# Side-chain changes in a minibinder against a Salibacter Zn-ribbon protein

The target is a DUF2116 family Zn-ribbon domain-containing protein from Salibacter.

Target sequence: MSERACLECGEKLRGRIDKRFCDADCRSSYHNRKHRDEDAYYRKINKKLKKNRCILNDLNDGGKTKISKLKLLQNGFNFNYFTHILRTKKGGIYFFCYDQGYIELDENMFLLVENKSED

Starting minibinder sequence: QSESEREEAALLVLELFQQKGGDVGELSEEQFKDIIREAAKLGANEDEIVEVAESQLKELDDEKKKRFLSLFREVLKEMRQ

The two are predicted to dock like this:
């Protein structure tokens, strides 16, 4: 028979076969810690997305700005993080960090764009 | 040492950082060394690699920055053999 242990404290469990925790305190501690760890991960990812958005917004003078890949990277832009894409009918792909976006024009050149929401 | 050559070197190093996730503070020491080795093998000028690496390290704490700059010097010494 497999050994059954509390998921939080590791103590041997007694009672029903489907029991996962010693008591309500262990169950609460386990779930609180797990939620805290998940929230920290989400915040880490969102921090990268928000930084990217700020970089795009700061560099985009007037809502349509051409800029080099080098300039984006020098400002700390991280191409691994975006929220969504939009495909055009002509096969182009816009990438967005929230409401600030970009599309590749040629090798190493981008057009910065803004997706203004309606009020 | 033309401006075009400096830009090419900077782009190469920064693209290699992007391949490893784009955050230098999250790199292992070995990953950092691998980036520098690859940049040097692809012909990036040593002074340009130093300049870019320092710019990427500026937000790290002083001890980690000093350690990574030491690793950088180790790699360049290895490559001169």
């Amino acid at each position: 028979m497999s050994e059954r242990a509390c998921l939080e404290c590791g103590e041997k469990l007694r009672g029903r076969i489907d029991k996962r925790f010693c008591d309500a305190d262990c169950r609460s501690s386990y779930h609180n810690r797990k939620h805290r760890d998940e929230d920290a991960y989400y915040r880490k990812i969102n921090k990268k997305l928000k930084k990217n958005r700020c970089i795009l917004n700061d560099l985009n003078d007037g809502g349509k700005t051409k800029i080099s890949k080098l300039k984006l990277l020098q400002n700390g832009f991280n191409f691994n993080y975006f929220t969504h894409i939009l495909r055009t009918k002509k096969g182009g792909i816009y990438f967005f960090c929230y409401d600030q976006g970009y599309i590749e024009l040629d090798e190493n050149m981008f057009l910065l764009v803004e997706n203004k929401s309606e009020d | 040492q033309s401006e075009s050559e400096r830009e090419e070197a900077a782009l190469l190093v920064l693209e290699l950082f992007q391949q490893k996730g784009g955050d230098v503070g999250e790199l292992s020491e070995e990953q950092f060394k691998d980036i520098i080795r690859e940049a040097a093998k692809l012909g990036a000028n040593e002074d340009e690699i130093v300049e870019v690496a320092e710019s990427q390290l500026k937000e790290l704490d002083d001890e980690k920055k000093k350690r990574f700059l030491s690793l950088f010097r180790e790699v360049l010494k290895e490559m001169r053999q």

No measurement enters this account, and structures and outcomes alike are computed predictions.

## 1. Q18Y

Swapped into the starting design, which serves as the first template, the Q18Y change severely impairs predicted binding. Binder Gln18, in helix 1, rests against target Leu73 and hydrogen-bonds to the backbone of Phe77 and Phe79, while its own backbone bonds to target Asn80. The tyrosine variant cannot be placed reliably, plausibly because a bulky ring cannot reproduce the amide's bonding geometry.

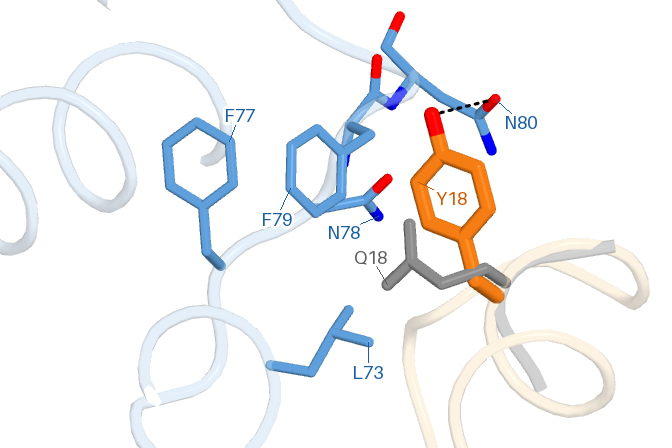
Q18Y is shown with target Leu73, Phe77, Phe79 and Asn80, with the old side chain in gray, the new one in orange and target residues in blue. In every panel, a dashed line is a polar contact in that particular model; only those that persist from model to model count as bonds in the text.

## 2. E26V

Probably, E26V leaves the binder holding the target far less tightly in the model. Binder Glu26 lies in a loop, leaning on target Lys44 and forming salt bridges with Lys44 and Lys48. Valine has no charge to offer these lysines, which may explain why no dependable complex emerges.

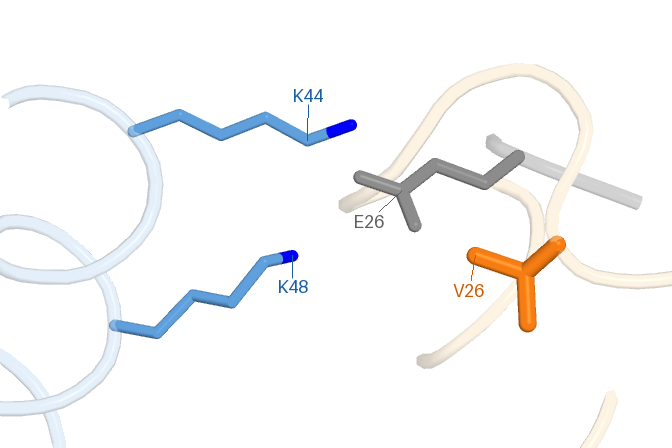
E26V is overlaid on the template's pose beside target Lys44 and Lys48.

## 3. E7R/L11V/G21S/D23E

The predicted verdict on E7R/L11V/G21S/D23E is a major setback. In the template's helix 1, Glu7 touches target Leu70, and Leu11 meets both Lys69 and Leu70. In the binder's following loop, the Gly21 backbone bonds to target Asn78 and Asn80, and Asp23 pairs with target Lys48. The variant's binding mode is uncertain, and no single change can be blamed.

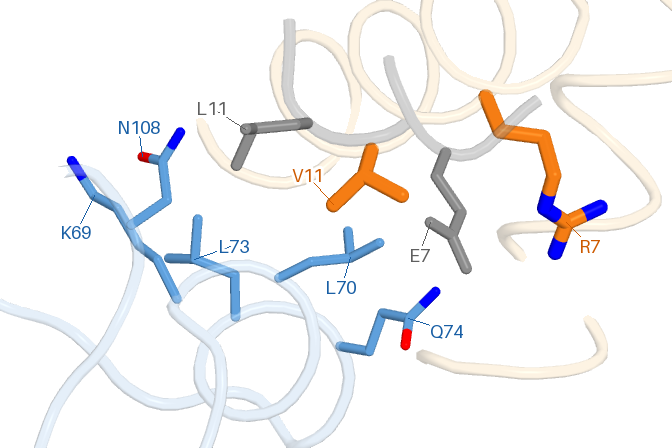
L11V and E7R are overlaid on the template's pose near target Lys69, Leu70 and Leu73.

## 4. L11I

The L11I variant's predicted affinity sinks below the template's. Isoleucine is as large and hydrophobic as leucine but branches closer to the backbone. The variant has no trustworthy placement, suggesting that the fit against target Lys69 and Leu70 depends on side-chain shape.

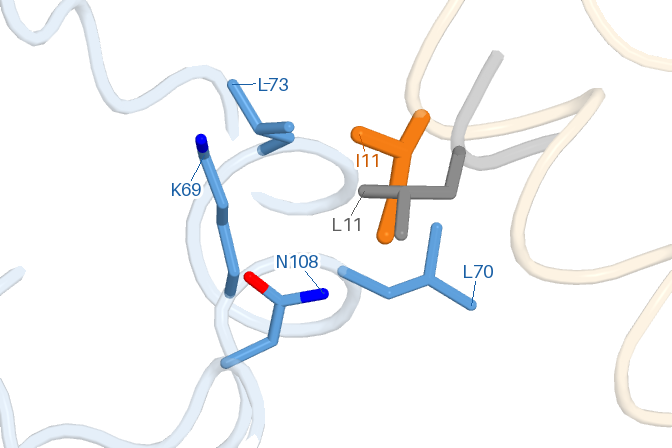
L11I appears with target Lys69, Leu70, Leu73 and Asn108.

## 5. D23S

Against the target, D23S is predicted to make a much worse binder. Serine keeps this loop position small and polar but cannot form aspartate's salt bridge to target Lys48. No convincing complex results, so the charge probably matters here, as it seems to at binder Glu26.

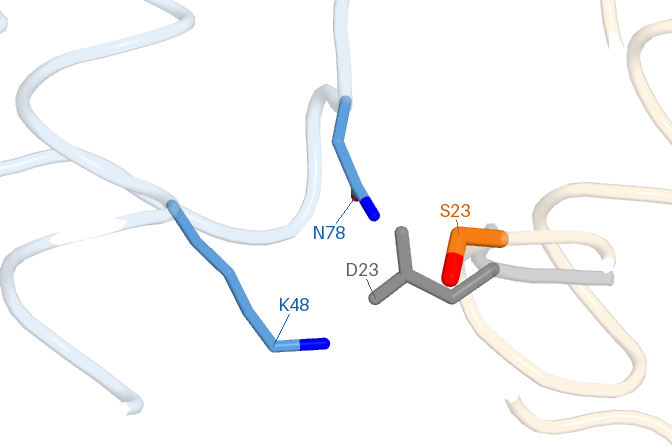
D23S is drawn beside target Lys48 and Asn78.

## 6. L11Y

Following L11Y, the binder is expected to hold the target far less tightly. Its position becomes uncertain, perhaps because a large aromatic ring fits poorly where leucine meets target Lys69 and Leu70. The starting design remains the template.

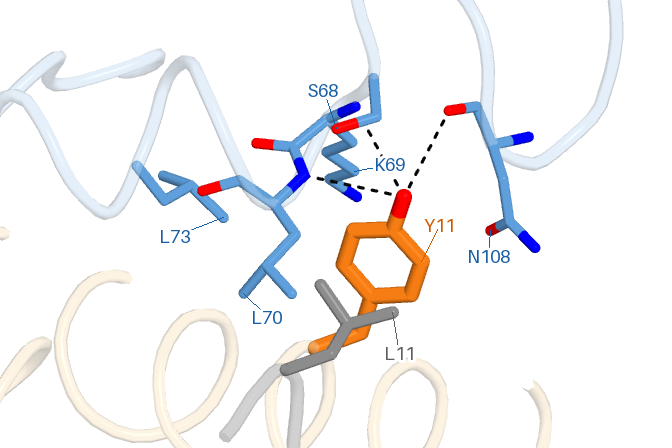
L11Y is shown among target Ser68, Lys69, Leu70, Leu73 and Asn108.

## 7. K66R

Introduced into the template, K66R boosts predicted binding. Neither lysine nor arginine makes a lasting contact with the target from this site in helix 4, so the contacts do not explain the gain. Arg66 is carried forward.

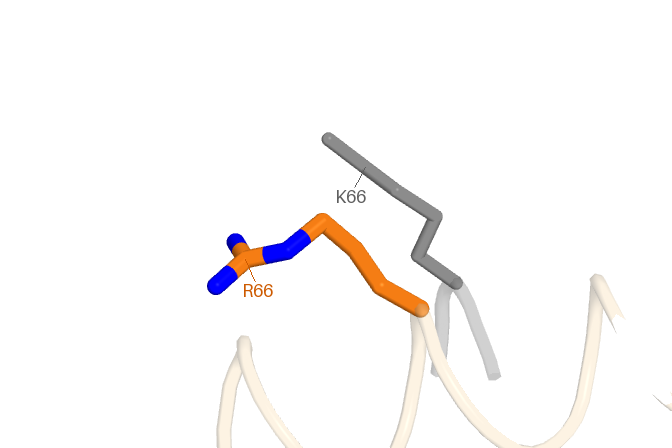
K66R is shown with no target residue near enough to be drawn.

## 8. A10Q

A10Q probably leaves the binder attached more tightly, according to the prediction. Binder Ala10, in helix 1, only grazes target Leu70, whereas the longer glutamine hydrogen-bonds to target Gln74. Reaching this polar partner is the likely benefit, and Gln10 joins the template.

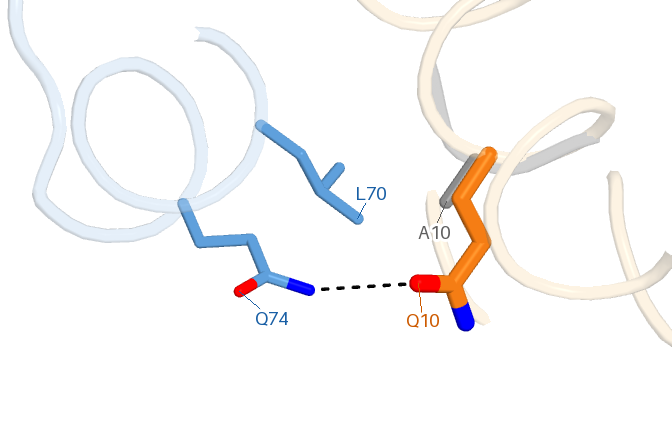
A10Q appears beside target Leu70 and Gln74.

## 9. E7Q/G21H

In sum, E7Q/G21H is a large predicted setback. The changes neutralize binder Glu7, next to target Leu70, and add a side chain at Gly21, whose backbone bonds to target Asn78 and Asn80. No reliable arrangement is found. Glycine may permit a loop shape that histidine resists, although neither change is tested alone.

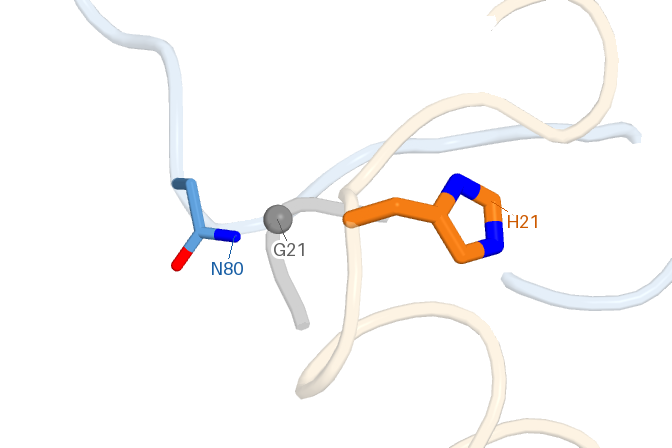
G21H is drawn with target Asn80.

## 10. Q18M

The Q18M variant's computed affinity falls far below the template's. Methionine is flexible and could in principle cover target Leu73, but it lacks the amide for bonding to the Phe77 and Phe79 backbone. As with tyrosine, the complex is poorly defined, strengthening the inference that these hydrogen bonds are important.

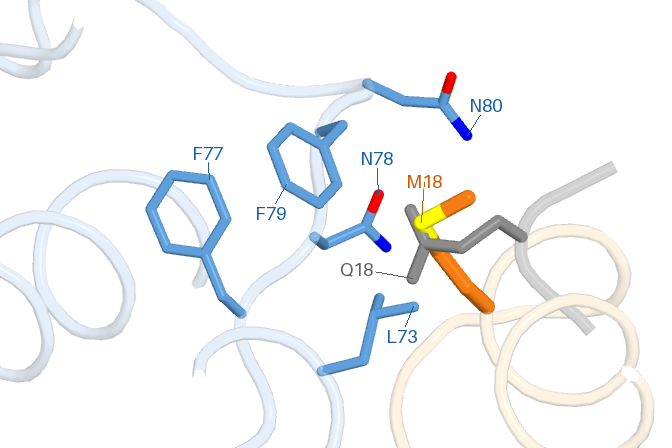
Q18M is shown against target Leu73 and the stretch from Phe77 to Asn80.

## 11. L11Q/E59H

Against this target, L11Q/E59H makes for a much poorer binder in the model. Gln11 keeps leucine's contact with target Lys69 but loses Leu70, and histidine at loop position 59 gives up the salt bridge to target Lys51. Elsewhere, binder Leu14 and Gln18 gain contact with target Gln74 and Asn78, respectively, while binder Gly21 loses its backbone bonds to Asn78 and Asn80. The disturbance thus spreads beyond the changed sites, and their separate shares are unknown.

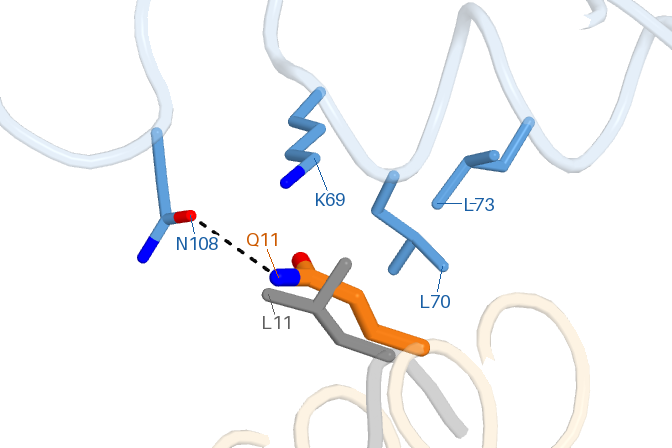
L11Q appears with target Lys69, Leu70, Leu73 and Asn108.

## 12. E15W

After E15W, the design is expected to bind much more weakly. Binder Glu15, in helix 1, lies along target Lys69 and forms a salt bridge with it. Tryptophan removes the charge and adds bulk, either of which could explain why the variant finds no well-defined position.

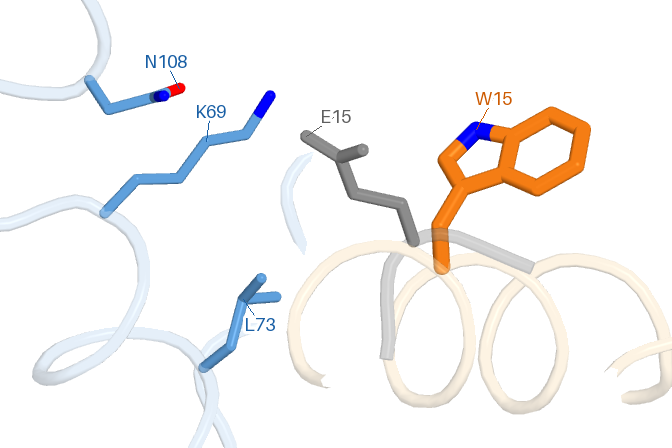
E15W is drawn near target Lys69, Leu73 and Asn108.

## 13. L11Q/D23T

Placed in the template, L11Q/D23T sharply impairs predicted binding. It puts a polar amide where leucine meets target Lys69 and Leu70, and removes an acidic partner of target Lys48. The complex cannot be modelled with confidence, in keeping with earlier losses at both binder positions.

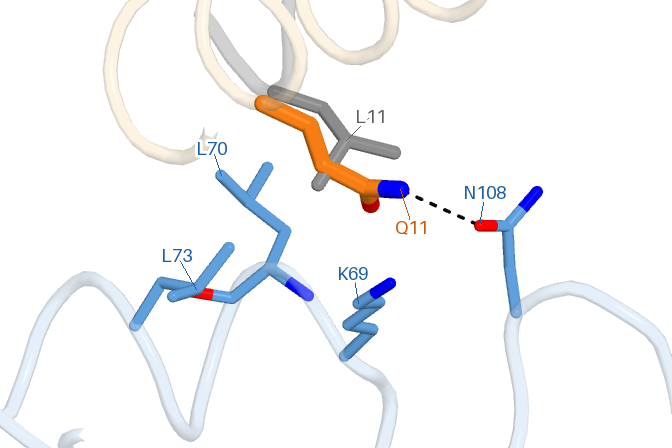
L11Q is shown facing target Lys69, Leu70, Leu73 and Asn108.

## 14. Q10E/L11A/Q18L/G22V

Probably, Q10E/L11A/Q18L/G22V leaves the binder with a far weaker predicted grip. The changes charge the partner of target Gln74, shorten the side chain against Leu70, and remove the amide facing Phe77 and Phe79. They also replace binder loop residue Gly22, whose backbone bonds to target Asn78. No credible placement remains, and any of these changes could contribute.

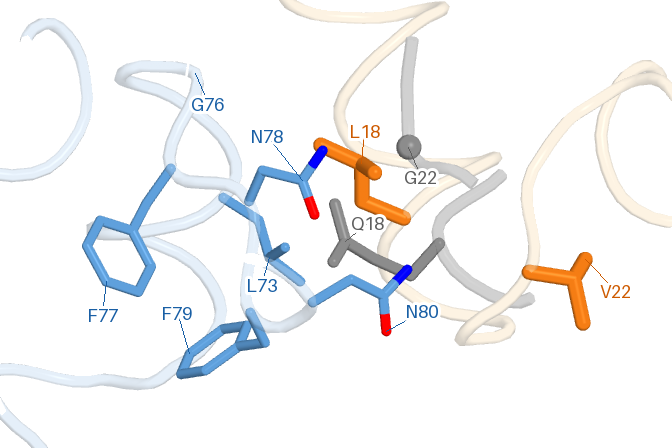
Q18L and G22V appear with target Leu73 and the stretch from Gly76 to Asn80.

## 15. E59D/L76M

The predicted verdict on E59D/L76M is an improvement. The shorter aspartate loses the loop's salt bridge to target Lys51, and binder position 76, in helix 4, has no persistent target contact before or after. The contacts therefore leave the gain unexplained. Both changes enter the template.

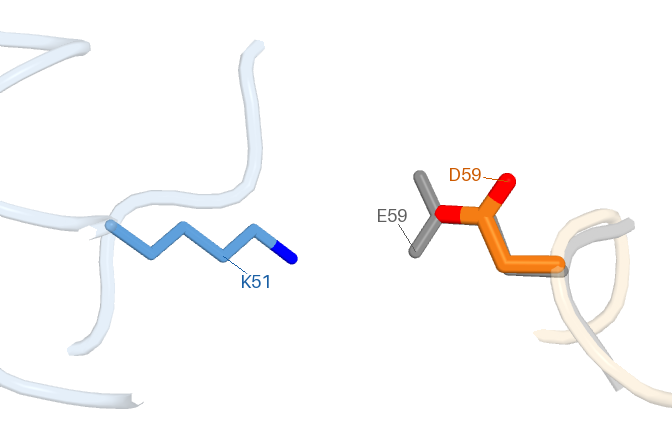
E59D is drawn with target Lys51.

## 16. Q10A

The Q10A variant's modelled affinity drops below the template's. Restoring alanine trades the hydrogen bond to target Gln74 for a glancing touch on Leu70. This mirrors round 8 and supports the value of that bond, so Gln10 stays.

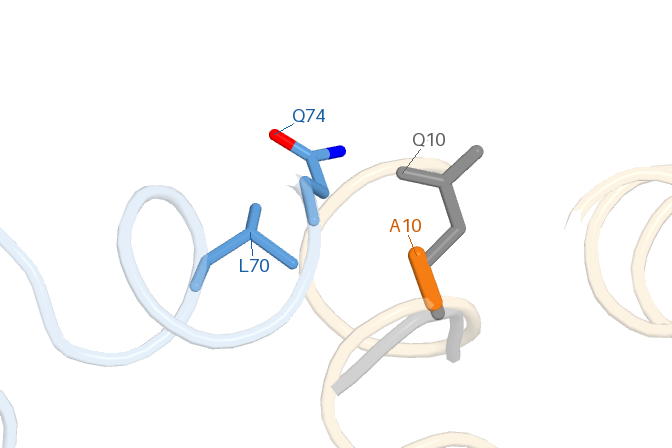
Q10A is shown beside target Leu70 and Gln74.

## 17. L12A/E15N/E48V/A53L

Against the target, L12A/E15N/E48V/A53L is predicted to make a better binder. Asn15 replaces the salt bridge to target Lys69 with a hydrogen bond, so a negative charge appears dispensable here. Binder position 12 in helix 1 and positions 48 and 53 in helix 3 make no stable target contact in either form, while the unchanged Asp59 gains a salt bridge to target Lys51. Altered helix packing might be responsible, but no change is isolated. All four are kept.

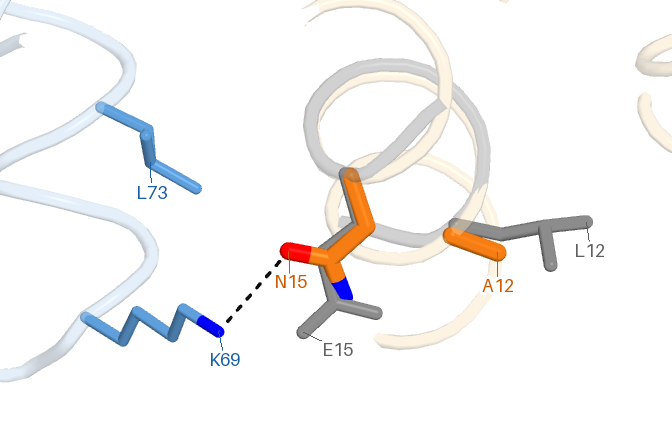
E15N and L12A appear with target Lys69 and Leu73.

## The resulting design and what the target favors

The best design comes from round 17. It carries A10Q/L12A/E15N/E48V/A53L/E59D/K66R/L76M and is predicted to bind far better than the start.

Final sequence: QSESEREEAQLAVLNLFQQKGGDVGELSEEQFKDIIREAAKLGANEDVIVEVLESQLKDLDDEKKRRFLSLFREVMKEMRQ

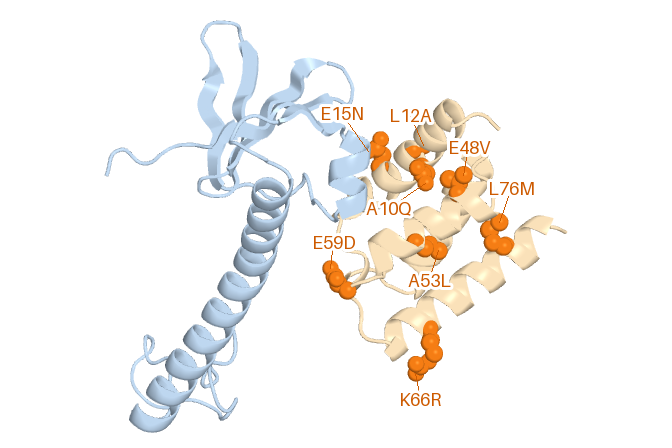
The whole final complex is shown with the target in pale blue, the binder in pale orange and side chains that differ from the start as orange spheres.

The predictions favor a binder whose helix 1 lays Glu7, Leu11 and Leu14 across target Lys69, Leu70 and Leu73, with Leu11 also reaching Asn108. Position 11 prefers leucine even to isoleucine, and position 18 prefers glutamine, apparently because its amide bonds to the target's backbone. Position 15 suits a polar partner for Lys69. Glutamine is favored over alanine at position 10, although its bond to target Gln74 is not among the final contacts.

In the binder's adjoining loop, the predictions favor acidic Asp23 and Glu26 opposite target Lys44 and Lys48. Gly21 and Gly22 supply backbone bonds and seem worth keeping, though they are only ever replaced alongside other residues. Binder Ser55, Gln56 and Asp59 complete the interface at target Gln74, the Leu73 backbone and Lys51, respectively. The changes to avoid are aromatic bulk at binder positions 11, 15 and 18, loss of the Gln18 amide, and neutral residues at positions 23 and 26.